# Side-chain edits in a minibinder against bacterial poly(A) polymerase

An aspartate on a strand of bacterial poly(A) polymerase marks the site examined here. With a nearby glutamate it forms an acidic patch, next to a helical surface bearing leucine, tyrosine and valine. A 79-residue minibinder is edited against this site, each round starting from the best design so far. All structures and binding effects described here come from computation, and none has been measured in a laboratory.

Target sequence: MKIKNITDIDGFFKVIDSCQGKVELITGEGDRLNLKSKLCQYVSLTSILKTDVEIPELELVAYEPEDTEKIIKFLMKG

Starting binder: QERAELERITREIVSEVSVRELQRMAVELGGYPPTPGPFAGLNALAYLVDNLFPDKDNSPAAVVAKLKATHARIKAALQ

In the starting model, a binder loop carrying Pro36, Pro38 and Phe39 crosses the acidic patch at target Glu29 and Asp31. Binder Leu6, Leu42, Leu45, Ala46 and Leu67, drawn from helices 1, 3 and 4, gather around target Leu39.

## Round 1: Gly37→Glu + Ala46→Gly + Asp50→Glu

These edits are predicted to diminish binding and are set aside. Beforehand, binder loop residue Gly37 grazes target Glu29 and Asp31, while in helix 3 Ala46 rests on target Leu39 and Asp50 hydrogen-bonds to target Ser37. The variant cannot be placed reliably, so its contacts are unknown. A glutamate beside the acidic patch may be repelled, but its effect is not isolated.

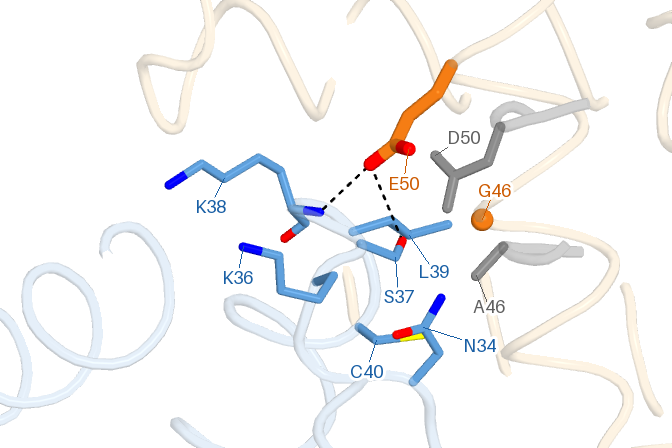
Asp50→Glu and Ala46→Gly near target Ser37, Lys38 and Leu39, with old side chains gray, new ones orange and target residues blue. In every panel, a dashed line is a polar contact in that particular model; some don't hold up in repeat predictions, and the text doesn't count them.

## Round 2: Ala40→Glu + Ala46→Arg

With this pair the modelled interaction gets weaker, and the starting design stays. In binder helix 3, Ala40 originally makes a backbone hydrogen bond to target Asp31, and Ala46 touches target Leu39. No dependable arrangement emerges for the variant. Either edit could be responsible, since one brings like charges together and the other puts a long, charged side chain against a leucine.

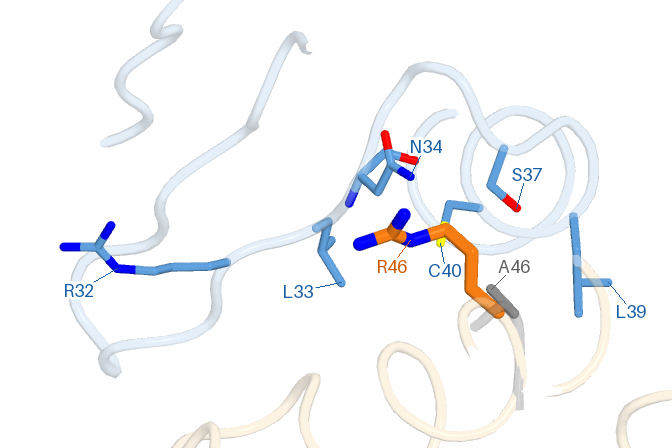
Ala46→Arg, overlaid on the earlier design's pose, near target Asn34, Ser37 and Leu39.

## Round 3: Phe39→Arg

Phe39→Arg is predicted to boost binding and is carried forward. The phenylalanine in the binder loop lies against target Asp31, Ser44 and Ile48, with a backbone hydrogen bond to Asp31. Arginine keeps that bond and the packing against Asp31 and Ile48. It also forms salt bridges with target Glu29 and Asp31, hydrogen-bonds to Ser44 and reaches Leu33.

Arginine seems to suit this mixed surface because its hydrocarbon stem can cover nonpolar residues while its positive tip pairs with the acids. Elsewhere, binder Arg3 trades a salt bridge with target Asp10 for a hydrogen bond to the backbone of target Tyr42, and binder Leu42 shifts from target Ser44 to Cys40.

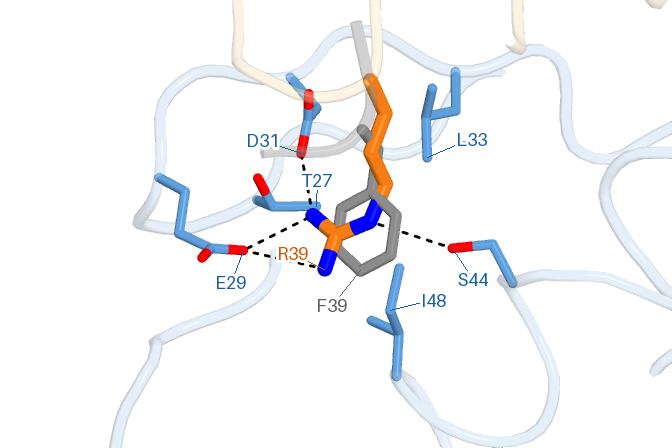
Phe39→Arg among target Glu29, Asp31, Leu33, Ser44 and Ile48.

## Round 4: Leu6→Met + Thr35→Lys + Arg39→Thr

This combination gives a far poorer predicted binder and is dropped. It alters binder Leu6, which meets target Tyr42, and Thr35, which meets target Arg32, along with the new arginine. The variant's position on the target is uncertain. Threonine is short and neutral and cannot reproduce the salt bridges of Arg39, a likely cost, and lysine near target Arg32 may add repulsion.

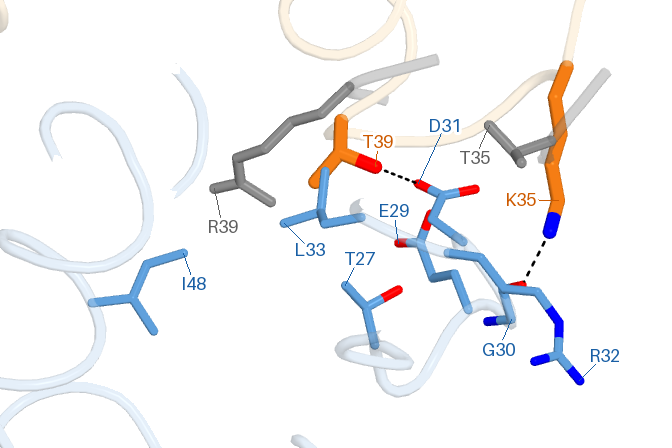
Arg39→Thr and Thr35→Lys near target Glu29, Asp31 and Arg32.

## Round 5: Leu45→Ala + Asn58→Asp + Val63→Ile

After these edits the modelled interaction gets much weaker, so none is kept. In the best design so far, binder Leu45 and Val63 contact target Leu39, and Val63 also meets target Tyr42. Binder loop residue Asn58 lies against target Lys38 and makes a backbone hydrogen bond to Tyr42. Alanine may leave target Leu39 less covered, but without a trustworthy model of the complex the cause stays open.

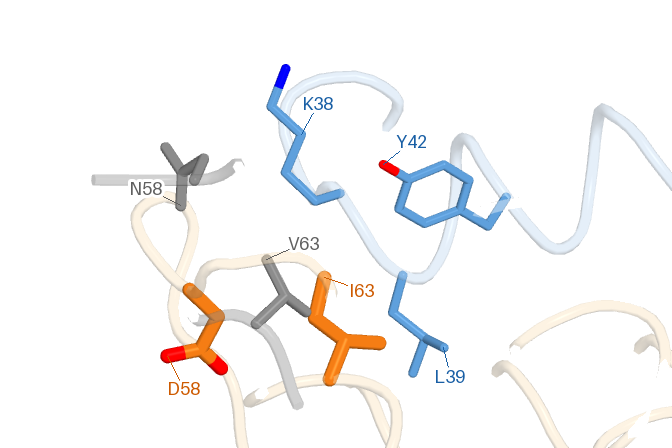
Val63→Ile and Asn58→Asp beside target Lys38, Leu39 and Tyr42.

## Round 6: Pro36→Gln + Ala40→Gly + Val63→Ile

Together these edits diminish predicted binding and are discarded. Binder positions 36 and 40 only skim the target before and after. In helix 4, Ile63 retains target Tyr42 but exchanges Leu39 for Lys38. Binder Arg39 also loses its hydrogen bond to target Ser44, and Leu42 its contact with target Cys40. Removing a proline and adding a glycine may loosen the backbone around the arginine.

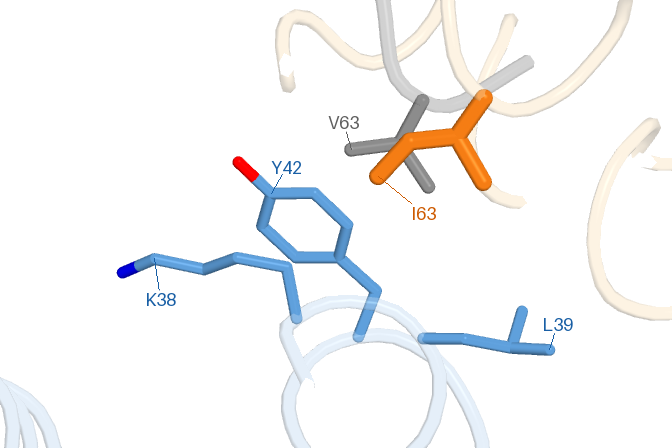
Val63→Ile beside target Lys38, Leu39 and Tyr42.

## Round 7: Glu7→Arg + Asp50→Gln

The pair is predicted to diminish binding sharply, leaving the round 3 design in place. Binder Glu7, in helix 1, leans on target Val43, while Asp50 only brushes target Ser37. The variant has no well-defined placement. Both edits make the binder more positive, but the modest original contacts do not explain so large a loss.

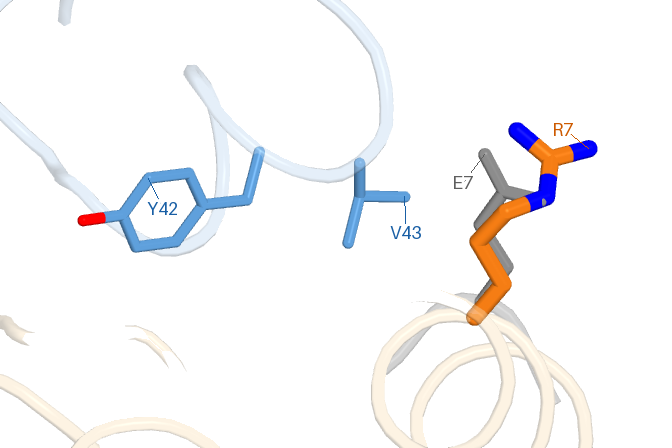
Glu7→Arg, overlaid on the earlier design's pose, near target Tyr42 and Val43.

## Round 8: Val14→Leu + Ala46→Gly + Lys56→Pro

With these edits the modelled interaction gets stronger, and all three are retained. Binder positions 14 and 56 have no lasting target contact in either form. Glycine at position 46 gives up alanine's packing against target Leu39. Binder Val63 also leaves that leucine, and Arg3 loses its hydrogen bond to target Tyr42.

These losses do not explain the gain. Proline might stiffen its loop, or leucine stabilize helix 1. Ala46→Gly also appears in the weaker variant of round 1, so glycine cannot be assumed helpful by itself.

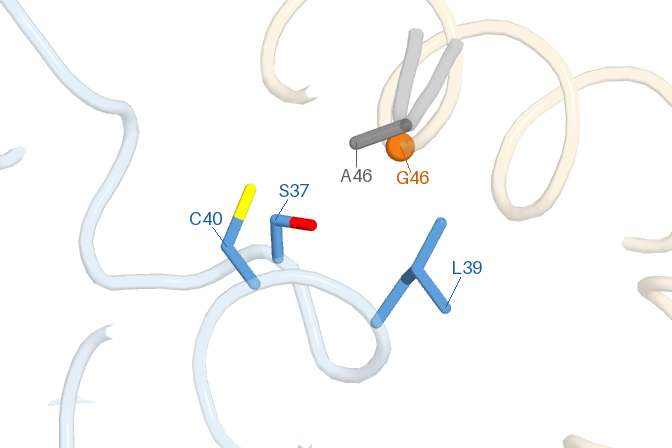
Ala46→Gly beside target Ser37, Leu39 and Cys40.

## Round 9: Leu42→Asn

Leu42→Asn alone makes a much poorer predicted binder and is not adopted. The leucine, in binder helix 3, nestles against target Leu39, Cys40 and Val43. Asparagine gives up that packing and hydrogen-bonds to target Ser44, while binder Arg39 loses its own bond to that serine. Binder Val63 regains target Leu39, but the result suggests that a polar contact is a poor substitute for nonpolar cover on this helix.

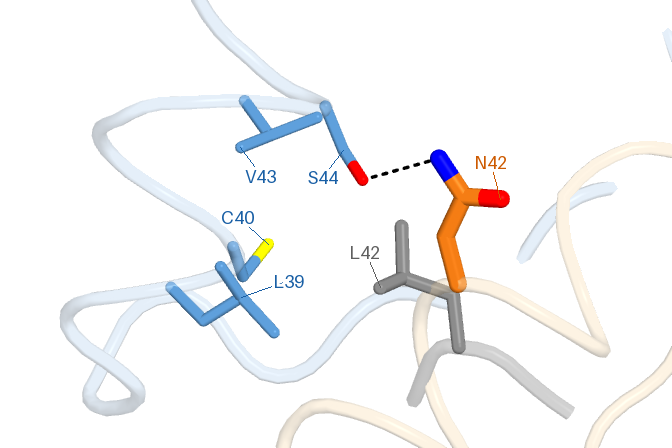
Leu42→Asn against target Leu39, Cys40, Val43 and Ser44.

## Round 10: Arg3→Thr + Val49→Phe

These edits weaken the modelled interaction greatly, and neither is kept. In binder helix 3, Phe49 settles against target Leu39, which valine scarcely reaches. However, Thr3 retains little of arginine's contact with target Tyr42, and binder Pro60 loses that tyrosine too. The shorter threonine may uncover the ring, or the bulky phenylalanine may push the surfaces apart.

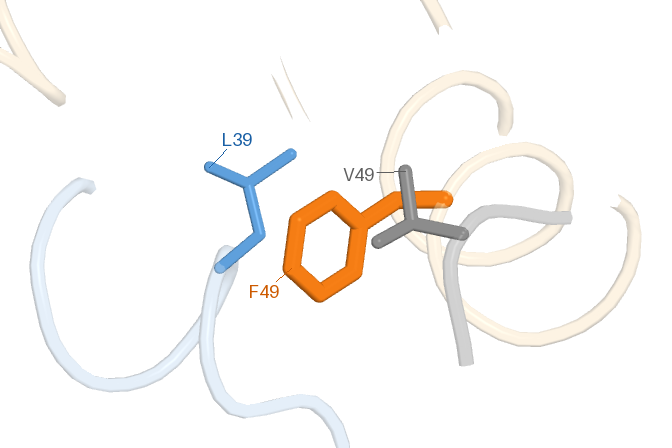
Val49→Phe beside target Leu39.

## Round 11: Glu7→Gln + Asn43→Phe + Val63→Leu

This set is predicted to diminish binding greatly and is left behind. Binder Asn43, in helix 3, hydrogen-bonds to the backbone of target Arg32 and Asn34. Phenylalanine touches target Leu33, Cys40 and Leu45, but its ring cannot supply those bonds, which plausibly leaves the strand's polar groups without partners. The other edits may contribute: Gln7 moves onto target Val43 and Leu63 onto target Lys38. Meanwhile binder Leu42 loses target Leu39, and Asn58 its bond to target Tyr42.

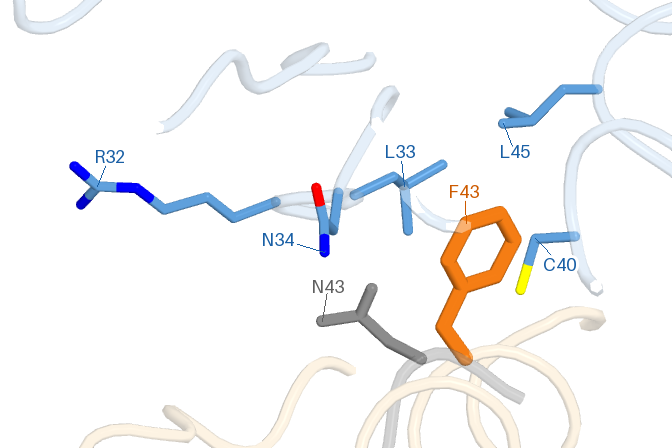
Asn43→Phe among target Arg32, Leu33, Asn34, Cys40 and Leu45.

## Round 12: Asp55→Gly

Asp55→Gly leaves predicted binding about the same, and the round 8 design stays. Neither residue at this binder loop position makes a persistent target contact, which fits the neutral result.

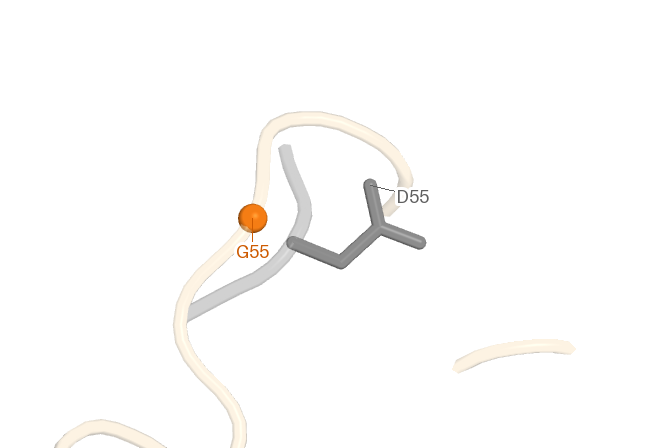
Asp55→Gly, with no target residue close enough to draw.

## Round 13: Pro38→Tyr + Leu42→Val

The two edits yield a far poorer predicted binder and are dropped. Binder Pro38 sits against target Glu29 and Asp31, and Leu42 spans target Leu39, Cys40 and Val43. The variant finds no reliable fit. Tyrosine may disturb the loop that presents Arg39, while the shorter, branched valine may not reach across the nonpolar patch.

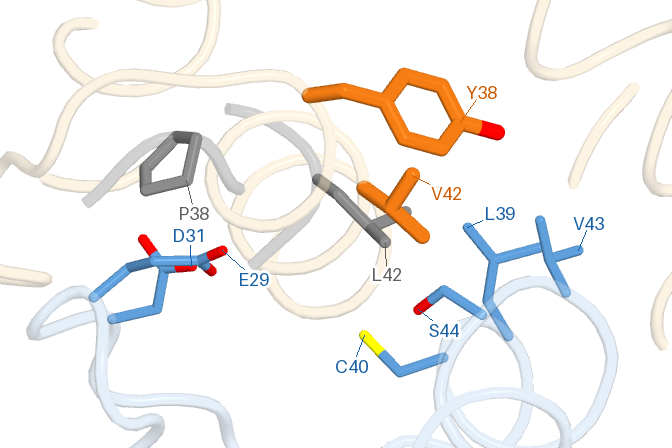
Leu42→Val and Pro38→Tyr near target Glu29, Asp31, Leu39 and Val43.

## Round 14: Arg39→Met + Gly46→Glu

Under this pair the modelled interaction gets much weaker, so the best design so far is unchanged. Binder Met39 behaves like the original phenylalanine, keeping the backbone bond to target Asp31 and touching Ser44 and Ile48, but forming no salt bridges. Binder Glu46 gains a hydrogen bond to target Ser37 and contact with Cys40, yet its neighbors Leu42 and Asn43 lose target Cys40 and Arg32, respectively. Both lost charge pairing and crowding along helix 3 are plausible causes.

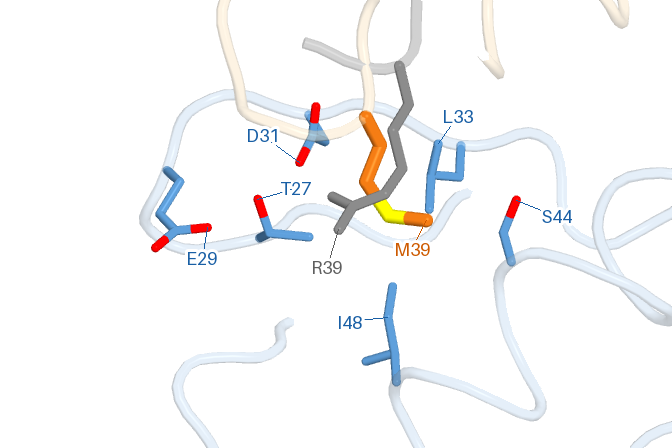
Arg39→Met among target Glu29, Asp31, Ser44 and Ile48.

## Round 15: Ala65→Lys

With Ala65→Lys the modelled interaction is essentially unchanged, and the edit is not retained. This position in binder helix 4 has no regular contact with the target as either residue, so the added charge presumably finds no partner there.

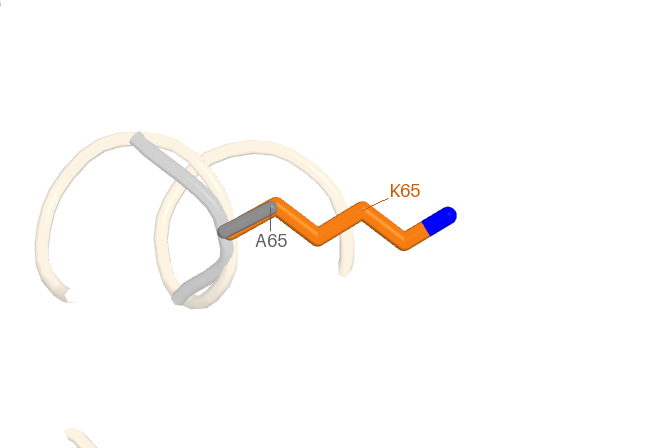
Ala65→Lys, with no target residue within drawing range.

## Round 16: Glu7→Ala + Ser15→Arg + Pro33→Glu

These edits produce a better predicted binder, which becomes the best design so far. In binder helix 1, position 7 only grazes target Val43 before and after, and position 15 makes no sustained contact. Loop position 33 loses a faint contact with target Lys22, and binder Leu42 slips off target Val43. The contacts do not account for the gain, which may arise within the binder, for example from alanine's preference for helices.

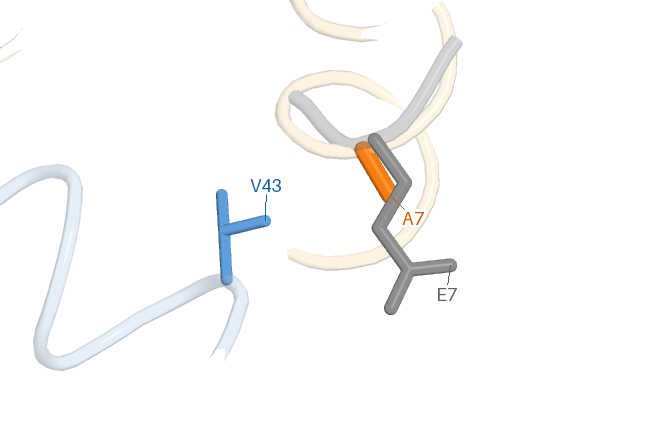
Glu7→Ala near target Val43.

## Round 17: Gln1→Asn + Val49→Leu

This pair is predicted to boost binding and is carried forward. The binder's first residue has no stable target contact in either form. Leu49 has none either, whereas valine lightly touches target Leu39. Leucine generally suits a helix better than valine and might steady helix 3, but no new contact explains the result.

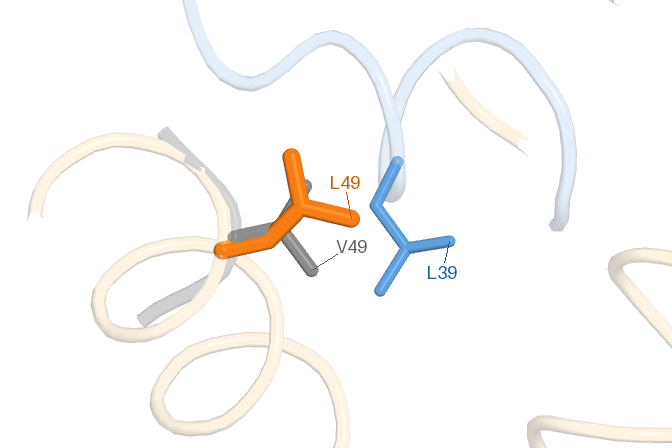
Val49→Leu near target Leu39.

## Round 18: Leu6→His + Arg39→Asn + Asn58→Asp

With these edits the modelled interaction gets far weaker, and they are discarded. Binder Leu6 and Asn58 both engage target Tyr42 beforehand, and Arg39 bridges the acidic patch. The new complex is too uncertain to read. Neutral asparagine cannot replace the salt bridges, although Asn58→Asp, also present in round 5, and the more polar histidine may share the cost.

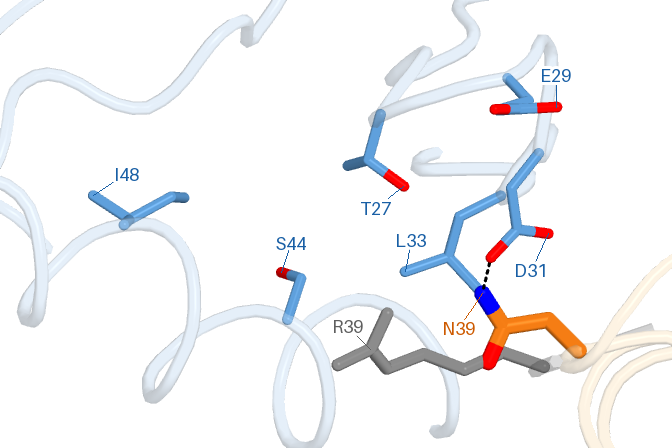
Arg39→Asn near target Glu29, Asp31, Leu33 and Ser44.

## The resulting design

The best design overall comes from round 17 and is a far better predicted binder than the start, with a confidently modelled interface. It carries Gln1→Asn + Glu7→Ala + Val14→Leu + Ser15→Arg + Pro33→Glu + Phe39→Arg + Ala46→Gly + Val49→Leu + Lys56→Pro.

Final binder: NERAELARITREILREVSVRELQRMAVELGGYEPTPGPRAGLNALGYLLDNLFPDPDNSPAAVVAKLKATHARIKAALQ

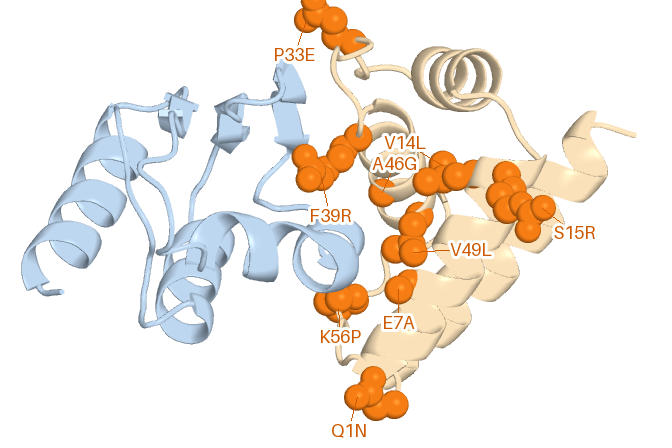
The whole final complex, with the target pale blue, the binder pale orange and side chains that differ from the start as orange spheres.

## What this target wants from a binder

The predictions favor arginine at binder position 39, pairing with target Glu29 and Asp31, and leucine at position 42, covering target Leu39, Cys40 and Val43. Single edits support both preferences. Combined edits suggest, less firmly, keeping binder Asn43 to hydrogen-bond with the target strand, prolines at 36 and 38 to shape the loop, and a small residue at 46.

Around this center, binder Leu45 and Leu67 give nonpolar cover to target Leu39, while binder Arg3, Leu6, Asn58, Pro60 and Val63 surround target Tyr42. The predictions disfavor neutral residues at binder position 39 and a polar residue at 42, as well as combinations that put an aromatic ring at 43, a long charged side chain at 46 or aspartate at 58. They favor preserving the salt bridges, backbone hydrogen bonds and central leucine packing over adding new contacts at their expense.